A glutamate sits on a strand of the target, a GIY-YIG nuclease family protein from the PVC group, placing a negative charge near helices that carry methionine and phenylalanine. The binder is a nanobody with three binding loops, CDR1 to CDR3. All structures and outcomes here are computed predictions, and none has been measured.

Target sequence: MARVSLSESISASDPRPAAYALLSASRQYIYKGACRNLKERLRDHQAGRCPKTRHRRPLELLHFEYCRDYSEALKMETFLKSGQGRKMLKSLLSE

Starting nanobody: EVQLVESGGGLVQAGDSLRLSCTASGRDSVILRAAWFRQAPGKEREFVSVIRLVLGTTDYADSVRGRFSISADSAKNTVYLQMNSLKPEDTAVYYCAVAFRSSGENRMRESEADHWGQGTQVTVSS

Computed backbone of the complex, before any changes:
């Protein structure tokens, strides 16, 4: 699957709770997070308002999952930070 | 590459139960959703049930809600569909499907499936 810019991902995203993963341009850094509003949170990352990713821009939305509420987003974030989650995210990079 | 093999289909009488299995092999990718679809003769394939494997949440088509139950056994790489109180209108070829990506929706559309099984026939006589 072709990768898209963060701006395109923001346009396509909904203001819903989600867990997500962002890939740095170097492809050496994957940020994992959870949020109450994916569209707004991605805008924050793009604008440099998130200290942990500010110096890693430009960023790409590697993965996301919308959730019913923030509690589910946190559970999914924990999965993304786990060994199985890292394996899944890395498999997306091979294609 | 993922390959999916369904089993458990057969001929039963109305009111009977059947359990379908779908086993994944050759997995290099993490499966995020697994679903069952069915296709009756002369009809389009329709959604039956889905499970989101990380969260454990499920959803069902209205026609089967309360009668069918989807579950998963991650240790066996297997997804099940328990079909109770079967009716002649449940007669169809049942397909399992998996998705490696999330859309955040409760249901899975056919276009979202990354791999399909071969199908297993379920026939319910009156």
């Amino acid at each position: 699957m072709a990768r898209v810019s963060l701006s395109e991902s923001i346009s396509a995203s909904d203001p819903r709770p989600a867990a997500y993963a962002l890939l740095s341009a170097s492809r050496q850094y994957i940020y994992k997070g959870a949020c109450r509003n994916l569209k707004e949170r991605l805008r924050d990352h793009q604008a440099g308002r998130c200290p942990k990713t500010r110096h890693r821009r430009p960023l790409e939305l590697l993965h996301f999952e919308y959730c019913r509420d923030y509690s589910e987003a946190l559970k999914m974030e924990t999965f993304l930070k786990s060994g199985q989650g890292r394996k899944m995210l890395k498999s997306l990079l091979s294609e | 590459e993922v390959q999916l093999v369904e089993s458990g289909g057969g001929l039963v009488q109305a009111g009977d139960s059947l359990r379908l299995s779908c086993t994944a092999s050759g997995r290099d990718s993490v499966i995020l959703r697994a679903a069952w679809f069915r296709q009756a003769p002369g009809k389009e394939r329709e959604f039956v049930s889905v499970i989101r494997l990380v969260l454990g949440t499920t959803d069902y088509a209205d026609s089967v809600r309360g009668r069918f139950s989807i579950s998963a056994d991650s240790a066996k790489n297997t997804v099940y569909l328990q079909m109770n109180s079967l009716k002649p209108e449940d007669t169809a070829v049942y397909y399992c499907a998996v998705a490696f990506r999330s859309s955040g929706e409760n249901r899975m559309r056919e276009s979202e499936a990354d791999h399909w099984g071969q199908g297993t026939q379920v026939t319910v006589s009156s």

Numbering runs sequentially along each chain, without an antibody scheme. At the start, the binder's Arg52 forms a salt bridge with that glutamate, Glu65, and a hydrogen bond with the backbone of the target's Tyr66. Binder Ser102 also bonds to Glu65. On the target's helices, Met88 meets binder Val30, Met76 and Phe79 meet Val54, and Lys75 meets Leu55. Each design below changes the best design so far and is compared with it.

## Design 1

With Asn106 to Ile and Met108 to Leu, is binding to the target tightened or loosened?

Prediction: Tightened, by the look of it, and both changes are kept. Neither CDR3 position holds a steady contact before or after, so any effect is probably indirect. Elsewhere, binder Arg52 gains a salt bridge with target Glu72, and binder Gly104 bonds backbone to backbone with Tyr66, although binder Glu105 comes near the like-charged target Asp14.

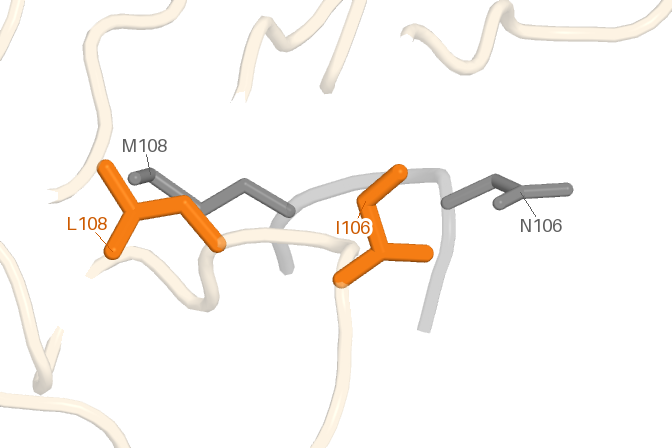
Asn106 to Ile and Met108 to Leu, with old side chains gray and new ones orange; target residues, blue in close-ups, are too distant to draw here. Dashes in these pictures mark polar contacts in a single prediction; the text goes by what most predictions agree on, which may be fewer bonds.

## Design 2

Does pairing Arg52 to Asn with Val54 to Leu favour binding or disfavour it?

Prediction: Disfavours it strongly, and the binder has no reliable placement. In CDR2, Arg52 had bridged the target's Glu65 and Glu72, while Val54 lay against Met76 and Phe79. Short, neutral asparagine cannot make those salt bridges, a plausible cause, though the larger leucine may contribute.

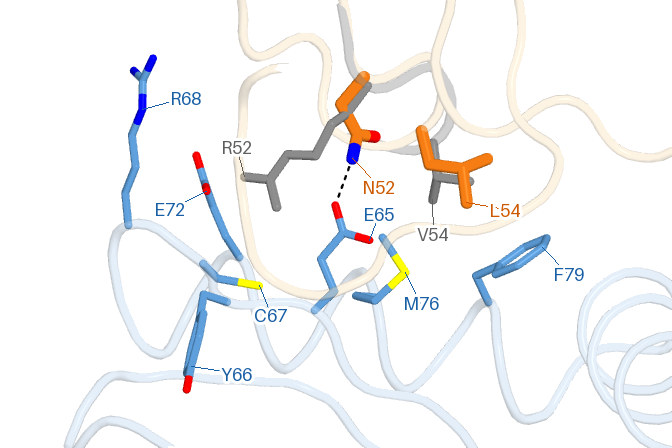
Arg52 to Asn and Val54 to Leu, with target Glu65, Tyr66, Glu72, Met76 and Phe79.

## Design 3

Would you expect Leu55 to Pro and Gly104 to Phe to help this binder engage the target?

Prediction: No, they should hinder engagement greatly, and the pose becomes uncertain. Leu55 had rested on the target's Glu72 and Met76, and Gly104 had bonded to the Tyr66 backbone. Proline may distort CDR2, and phenylalanine may crowd a spot where the two backbones meet.

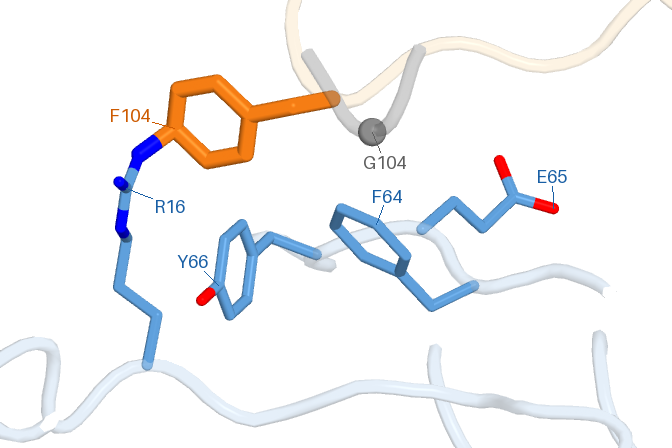
Gly104 to Phe, with target Arg16, Phe64, Glu65 and Tyr66.

## Design 4

With Arg109 to Lys, is binding tightened or loosened?

Prediction: Tightened, it appears, so Lys109 stays. This CDR3 position keeps its positive charge and has no steady target contact in either form. Binder Asp28 gains a salt bridge with target Lys87 and binder Ser102 settles against Glu65, while Arg52 loses its bridge to Glu72. The contacts do not show how lysine brings this about.

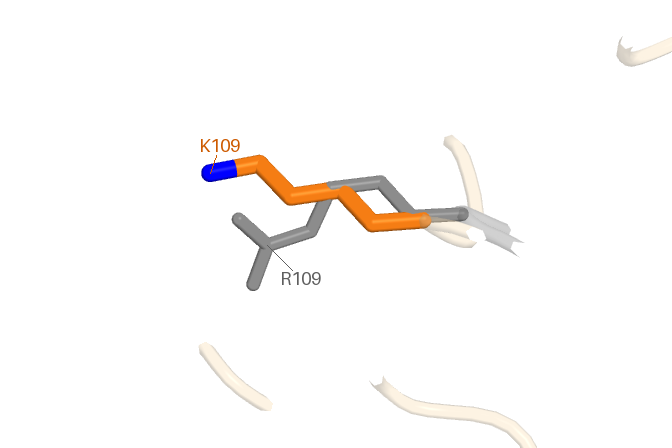
Arg109 to Lys, with no target residue near enough to draw.

## Design 5

Do Asp28 to Asn and Glu105 to Asp favour binding or disfavour it?

Prediction: They disfavour it by a wide margin. Asp28 in CDR1 had a salt bridge with the target's Lys87, and Glu105 in CDR3 had one with Arg16. Their replacements only graze those partners, presumably because one lacks the charge and the other the reach. Binder Val30 also leaves Lys87, and Gly104 loses its bond to Tyr66.

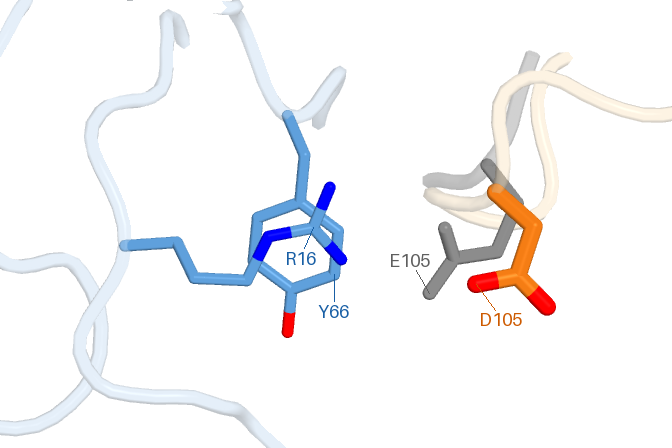
Glu105 to Asp, with target Arg16 and Tyr66.

## Design 6

Would you expect Leu32 to Phe and Lys109 to Arg to help engagement?

Prediction: No, they should hinder it severely, leaving no dependable pose. Leu32 in CDR1 had nestled against the target's Phe79 and Met88, where an aromatic ring may be too bulky. Arg109 was present in earlier designs that docked, so suspicion falls mainly on the phenylalanine.

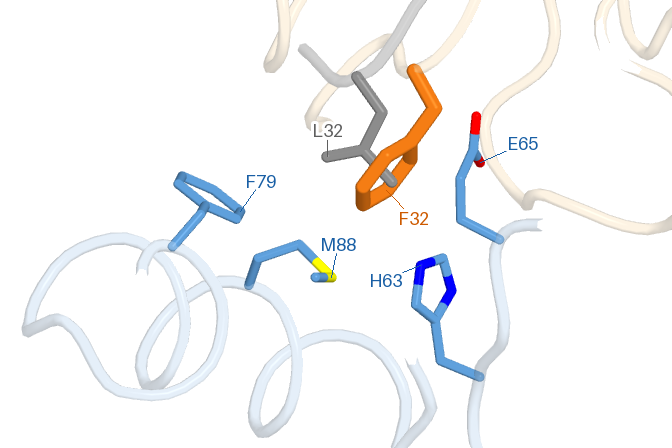
Leu32 to Phe, with target His63, Glu65, Phe79 and Met88.

## Design 7

With Phe100 to Thr and Asp114 to Ser, is binding tightened or loosened?

Prediction: Tightened, by the look of it, and both CDR3 changes carry forward. Phe100 had only brushed the target's Met88 and Leu92, and threonine brushes just Met88. Position 114 has no steady contact either way. The ring seems dispensable, but the contacts leave the gain unexplained.

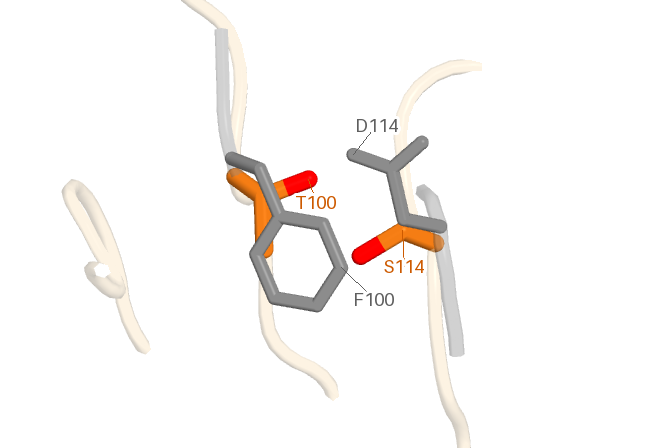
Phe100 to Thr and Asp114 to Ser, with no target residue near enough to draw.

## Design 8

Do Arg101 to Lys and Ser102 to Asp favour binding or disfavour it?

Prediction: They disfavour it heavily, and the binder's position becomes unclear. In CDR3, Arg101 had lain along the target's Leu92 and formed a salt bridge with Glu95. Ser102 had bonded to the Phe64 backbone beside Glu65. Lysine keeps the charge but lacks arginine's broad, flat tip, while aspartate may be repelled by Glu65.

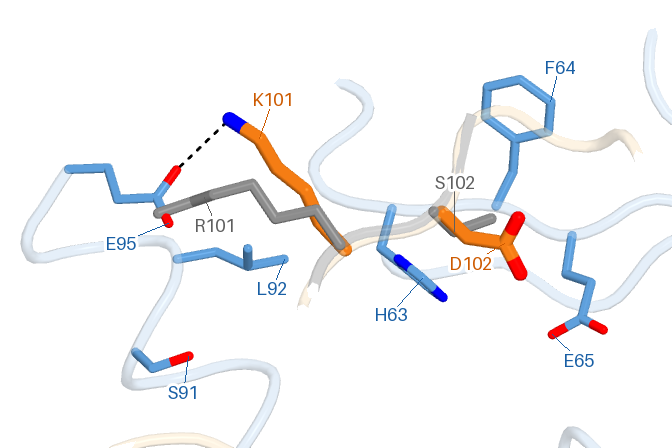
Arg101 to Lys and Ser102 to Asp, with target Phe64, Glu65, Leu92 and Glu95.

## Design 9

Would you expect Arg52 to Lys and Gly104 to Tyr to help engagement?

Prediction: No, they should hinder it greatly, and no convincing pose emerges. Lysine may struggle to hold the target's Glu65 and the Tyr66 backbone at once, as Arg52 did. Tyrosine also adds bulk where Gly104 met that backbone, so either change could be responsible.

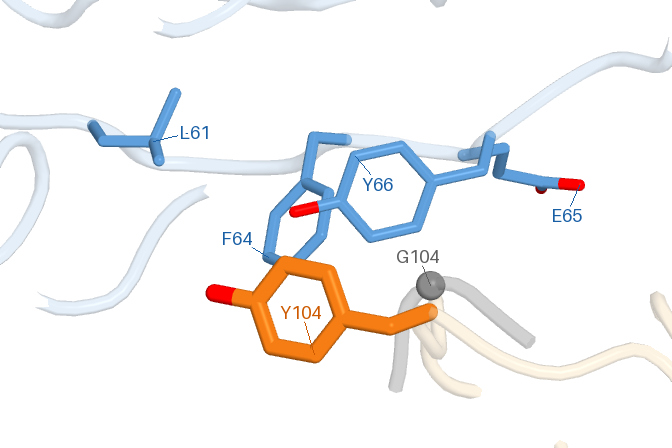
Gly104 to Tyr, laid onto the earlier design's pose, with target Phe64, Glu65 and Tyr66.

## Design 10

With Leu32 to Phe and Leu55 to Met, is binding tightened or loosened?

Prediction: Much loosened, it appears, with the docking in doubt. Leu32 had fitted against the target's Phe79 and Met88, and Leu55 against Glu72, Lys75 and Met76. A second setback with Phe32 supports the idea of crowding, although the more flexible methionine may also pack less well.

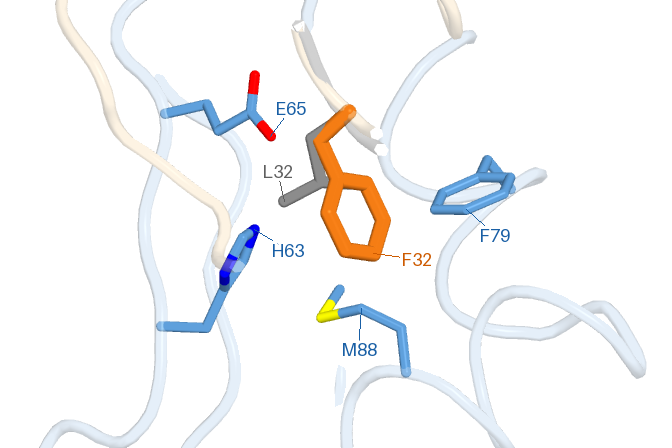
Leu32 to Phe, laid onto the earlier design's pose, with target Phe79 and Met88.

## Design 11

Do Val30 to Leu and Arg101 to Lys favour binding or disfavour it?

Prediction: They disfavour it strongly, and the complex has no trustworthy arrangement. Val30 in CDR1 had leaned on the target's Lys87 and Met88, where leucine needs more room. Lys101 again accompanies a large drop, suggesting that charge alone may not replace arginine at Leu92 and Glu95, though it is never tried alone.

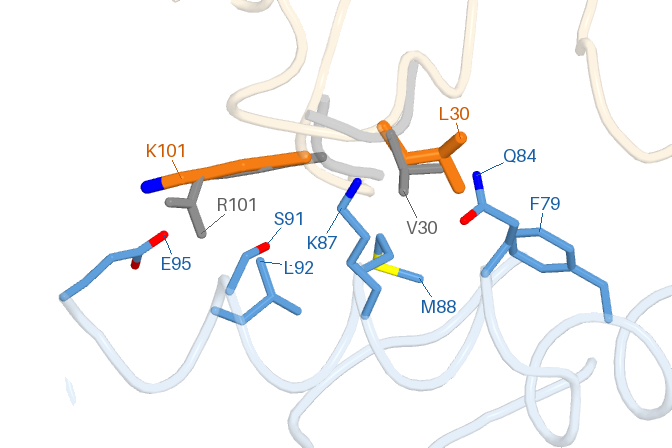
Val30 to Leu and Arg101 to Lys, laid onto the earlier design's pose, with target Lys87, Met88, Leu92 and Glu95.

## Design 12

Would you expect Ser102 to Asp and Ser103 to Tyr to help engagement?

Prediction: No, they should hinder it considerably. Asp102 loses serine's bond to the target's Phe64 backbone and presses a negative charge against Glu65, making repulsion a likely cause. Tyr103 loses serine's faint touch on Phe64. Binder Arg52 regains its bridge to Glu72, but that does not appear to compensate.

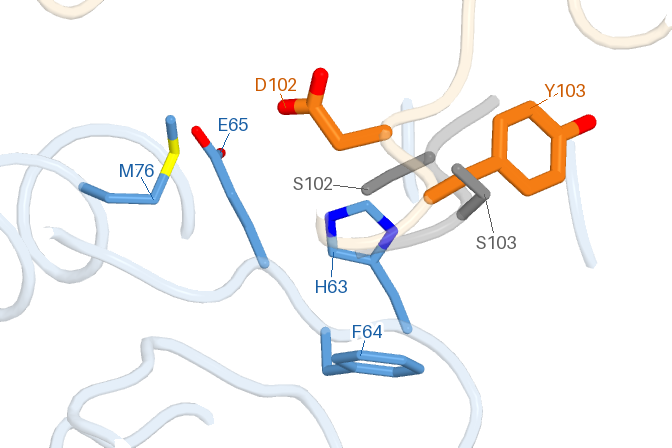
Ser102 to Asp and Ser103 to Tyr, with target His63, Phe64, Glu65 and Met76.

## Design 13

With Arg52 to Phe and Gly104 to Thr, is binding tightened or loosened?

Prediction: Greatly loosened, by the look of it, and the pose is unresolved. Phenylalanine offers neither a charge for the target's Glu65 nor a side-chain hydrogen bond for Tyr66. Threonine may disturb the backbone pairing that Gly104 made with Tyr66.

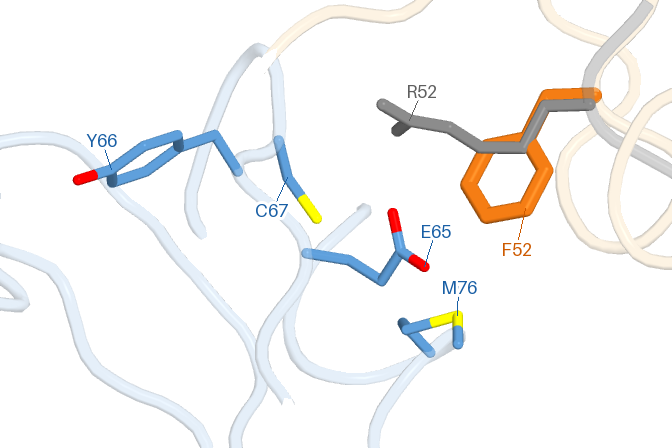
Arg52 to Phe, with target Glu65, Tyr66, Cys67 and Met76.

## Design 14

Do Leu32 to Asp and Thr57 to Asp favour binding or disfavour it?

Prediction: They disfavour it sharply, with no credible docking. Asp32 would put a charge against the target's oily Phe79 and Met88, which leucine had covered. Thr57 in CDR2 had only skimmed the target's Arg68 and Glu72, and an acid there might repel the latter.

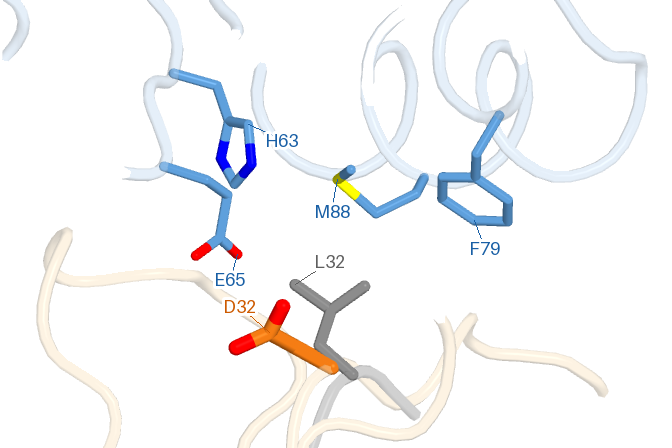
Leu32 to Asp, with target His63, Glu65, Phe79 and Met88.

## Design 15

Would you expect Arg52 to Asp, on its own, to help engagement?

Prediction: No, it should hinder it severely, and the binder finds no settled position. This lone change isolates the importance of position 52. Aspartate probably both forfeits arginine's hold on the target's Glu65 and Tyr66 and is repelled by the nearby acids.

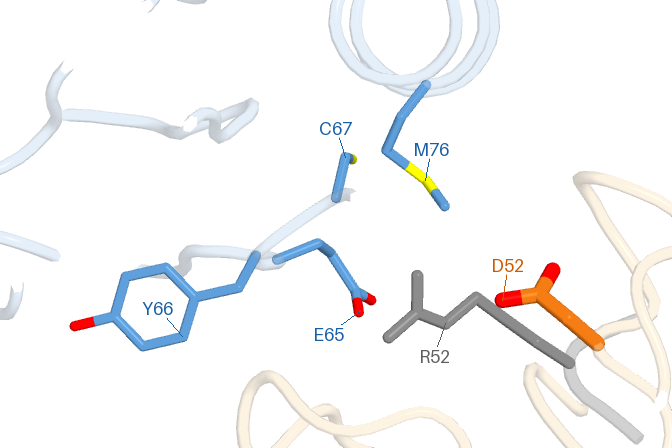
Arg52 to Asp, with target Glu65, Tyr66, Cys67 and Met76.

## Design 16

With Arg52 to Glu and Thr100 to Asp, is binding tightened or loosened?

Prediction: Much loosened, it seems. Glu52 sits near the target's Glu65, replacing a salt bridge with like charges, and the bond to Tyr66 is gone. Asp100 loses threonine's light touch on Met88. Given the previous design, the charge reversal is the likelier cause.

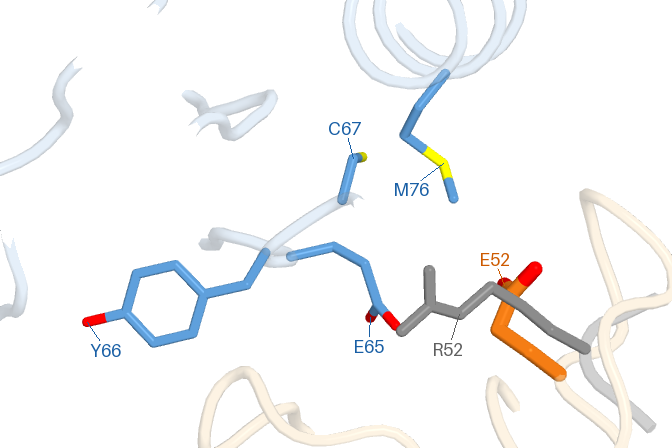
Arg52 to Glu, with target Glu65, Tyr66, Cys67 and Met76.

## Design 17

Do Val54 to Gln and Ser103 to His favour binding or disfavour it?

Prediction: They favour it, and both are kept. Gln54 lies against the target's Met76 and Phe79 as valine did, perhaps using its methylene groups, and His103 only grazes Phe64, like serine. Binder Arg52 recovers its salt bridge with Glu72. That may help, but neither change can be credited separately.

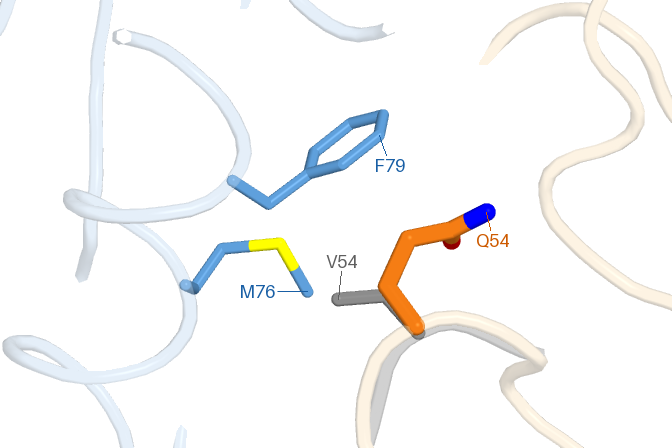
Val54 to Gln, with target Met76 and Phe79.

## What this target wants

Design 17 is the best overall, with a confidently modelled interface and far better predicted binding than the start. It carries Gln54, Thr100, His103, Ile106, Leu108, Lys109 and Ser114.

Final nanobody: EVQLVESGGGLVQAGDSLRLSCTASGRDSVILRAAWFRQAPGKEREFVSVIRLQLGTTDYADSVRGRFSISADSAKNTVYLQMNSLKPEDTAVYYCAVATRSHGEIRLKESEASHWGQGTQVTVSS

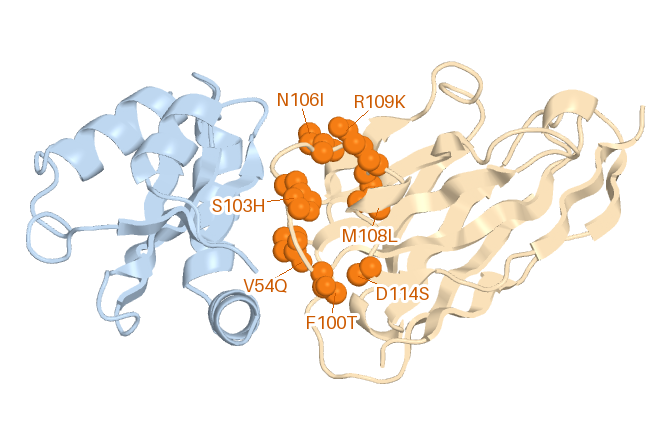
The final complex, with the target pale blue, the binder pale orange and side chains that differ from the start as orange spheres.

The predictions favour arginine at binder position 52, bridging the target's Glu65 and Glu72 and bonding to the Tyr66 backbone. Along that strand they favour small, uncharged residues: Ser102 for hydrogen bonds with Phe64 and Glu65, and Gly104 for backbone pairing with Tyr66. Binder Arg101 and Glu105 supply long, complementary charges for the target's Glu95 and Arg16.

Against the target's helices, the predictions favour moderately sized aliphatic side chains: Val30 on Lys87 and Met88, Leu32 on Phe79 and Met88, and Leu55 on Glu72, Lys75 and Met76. Position 54 accommodates valine or glutamine, and Thr57 adds a hydrogen bond with Glu72.

They disfavour replacing Arg52, placing acids beside Glu65, putting a ring or a charge at 32, and enlarging Gly104, although most of this evidence comes from paired changes. The predicted gains come from keeping these anchors while varying their surroundings, mostly CDR3 positions that touch the target little or not at all.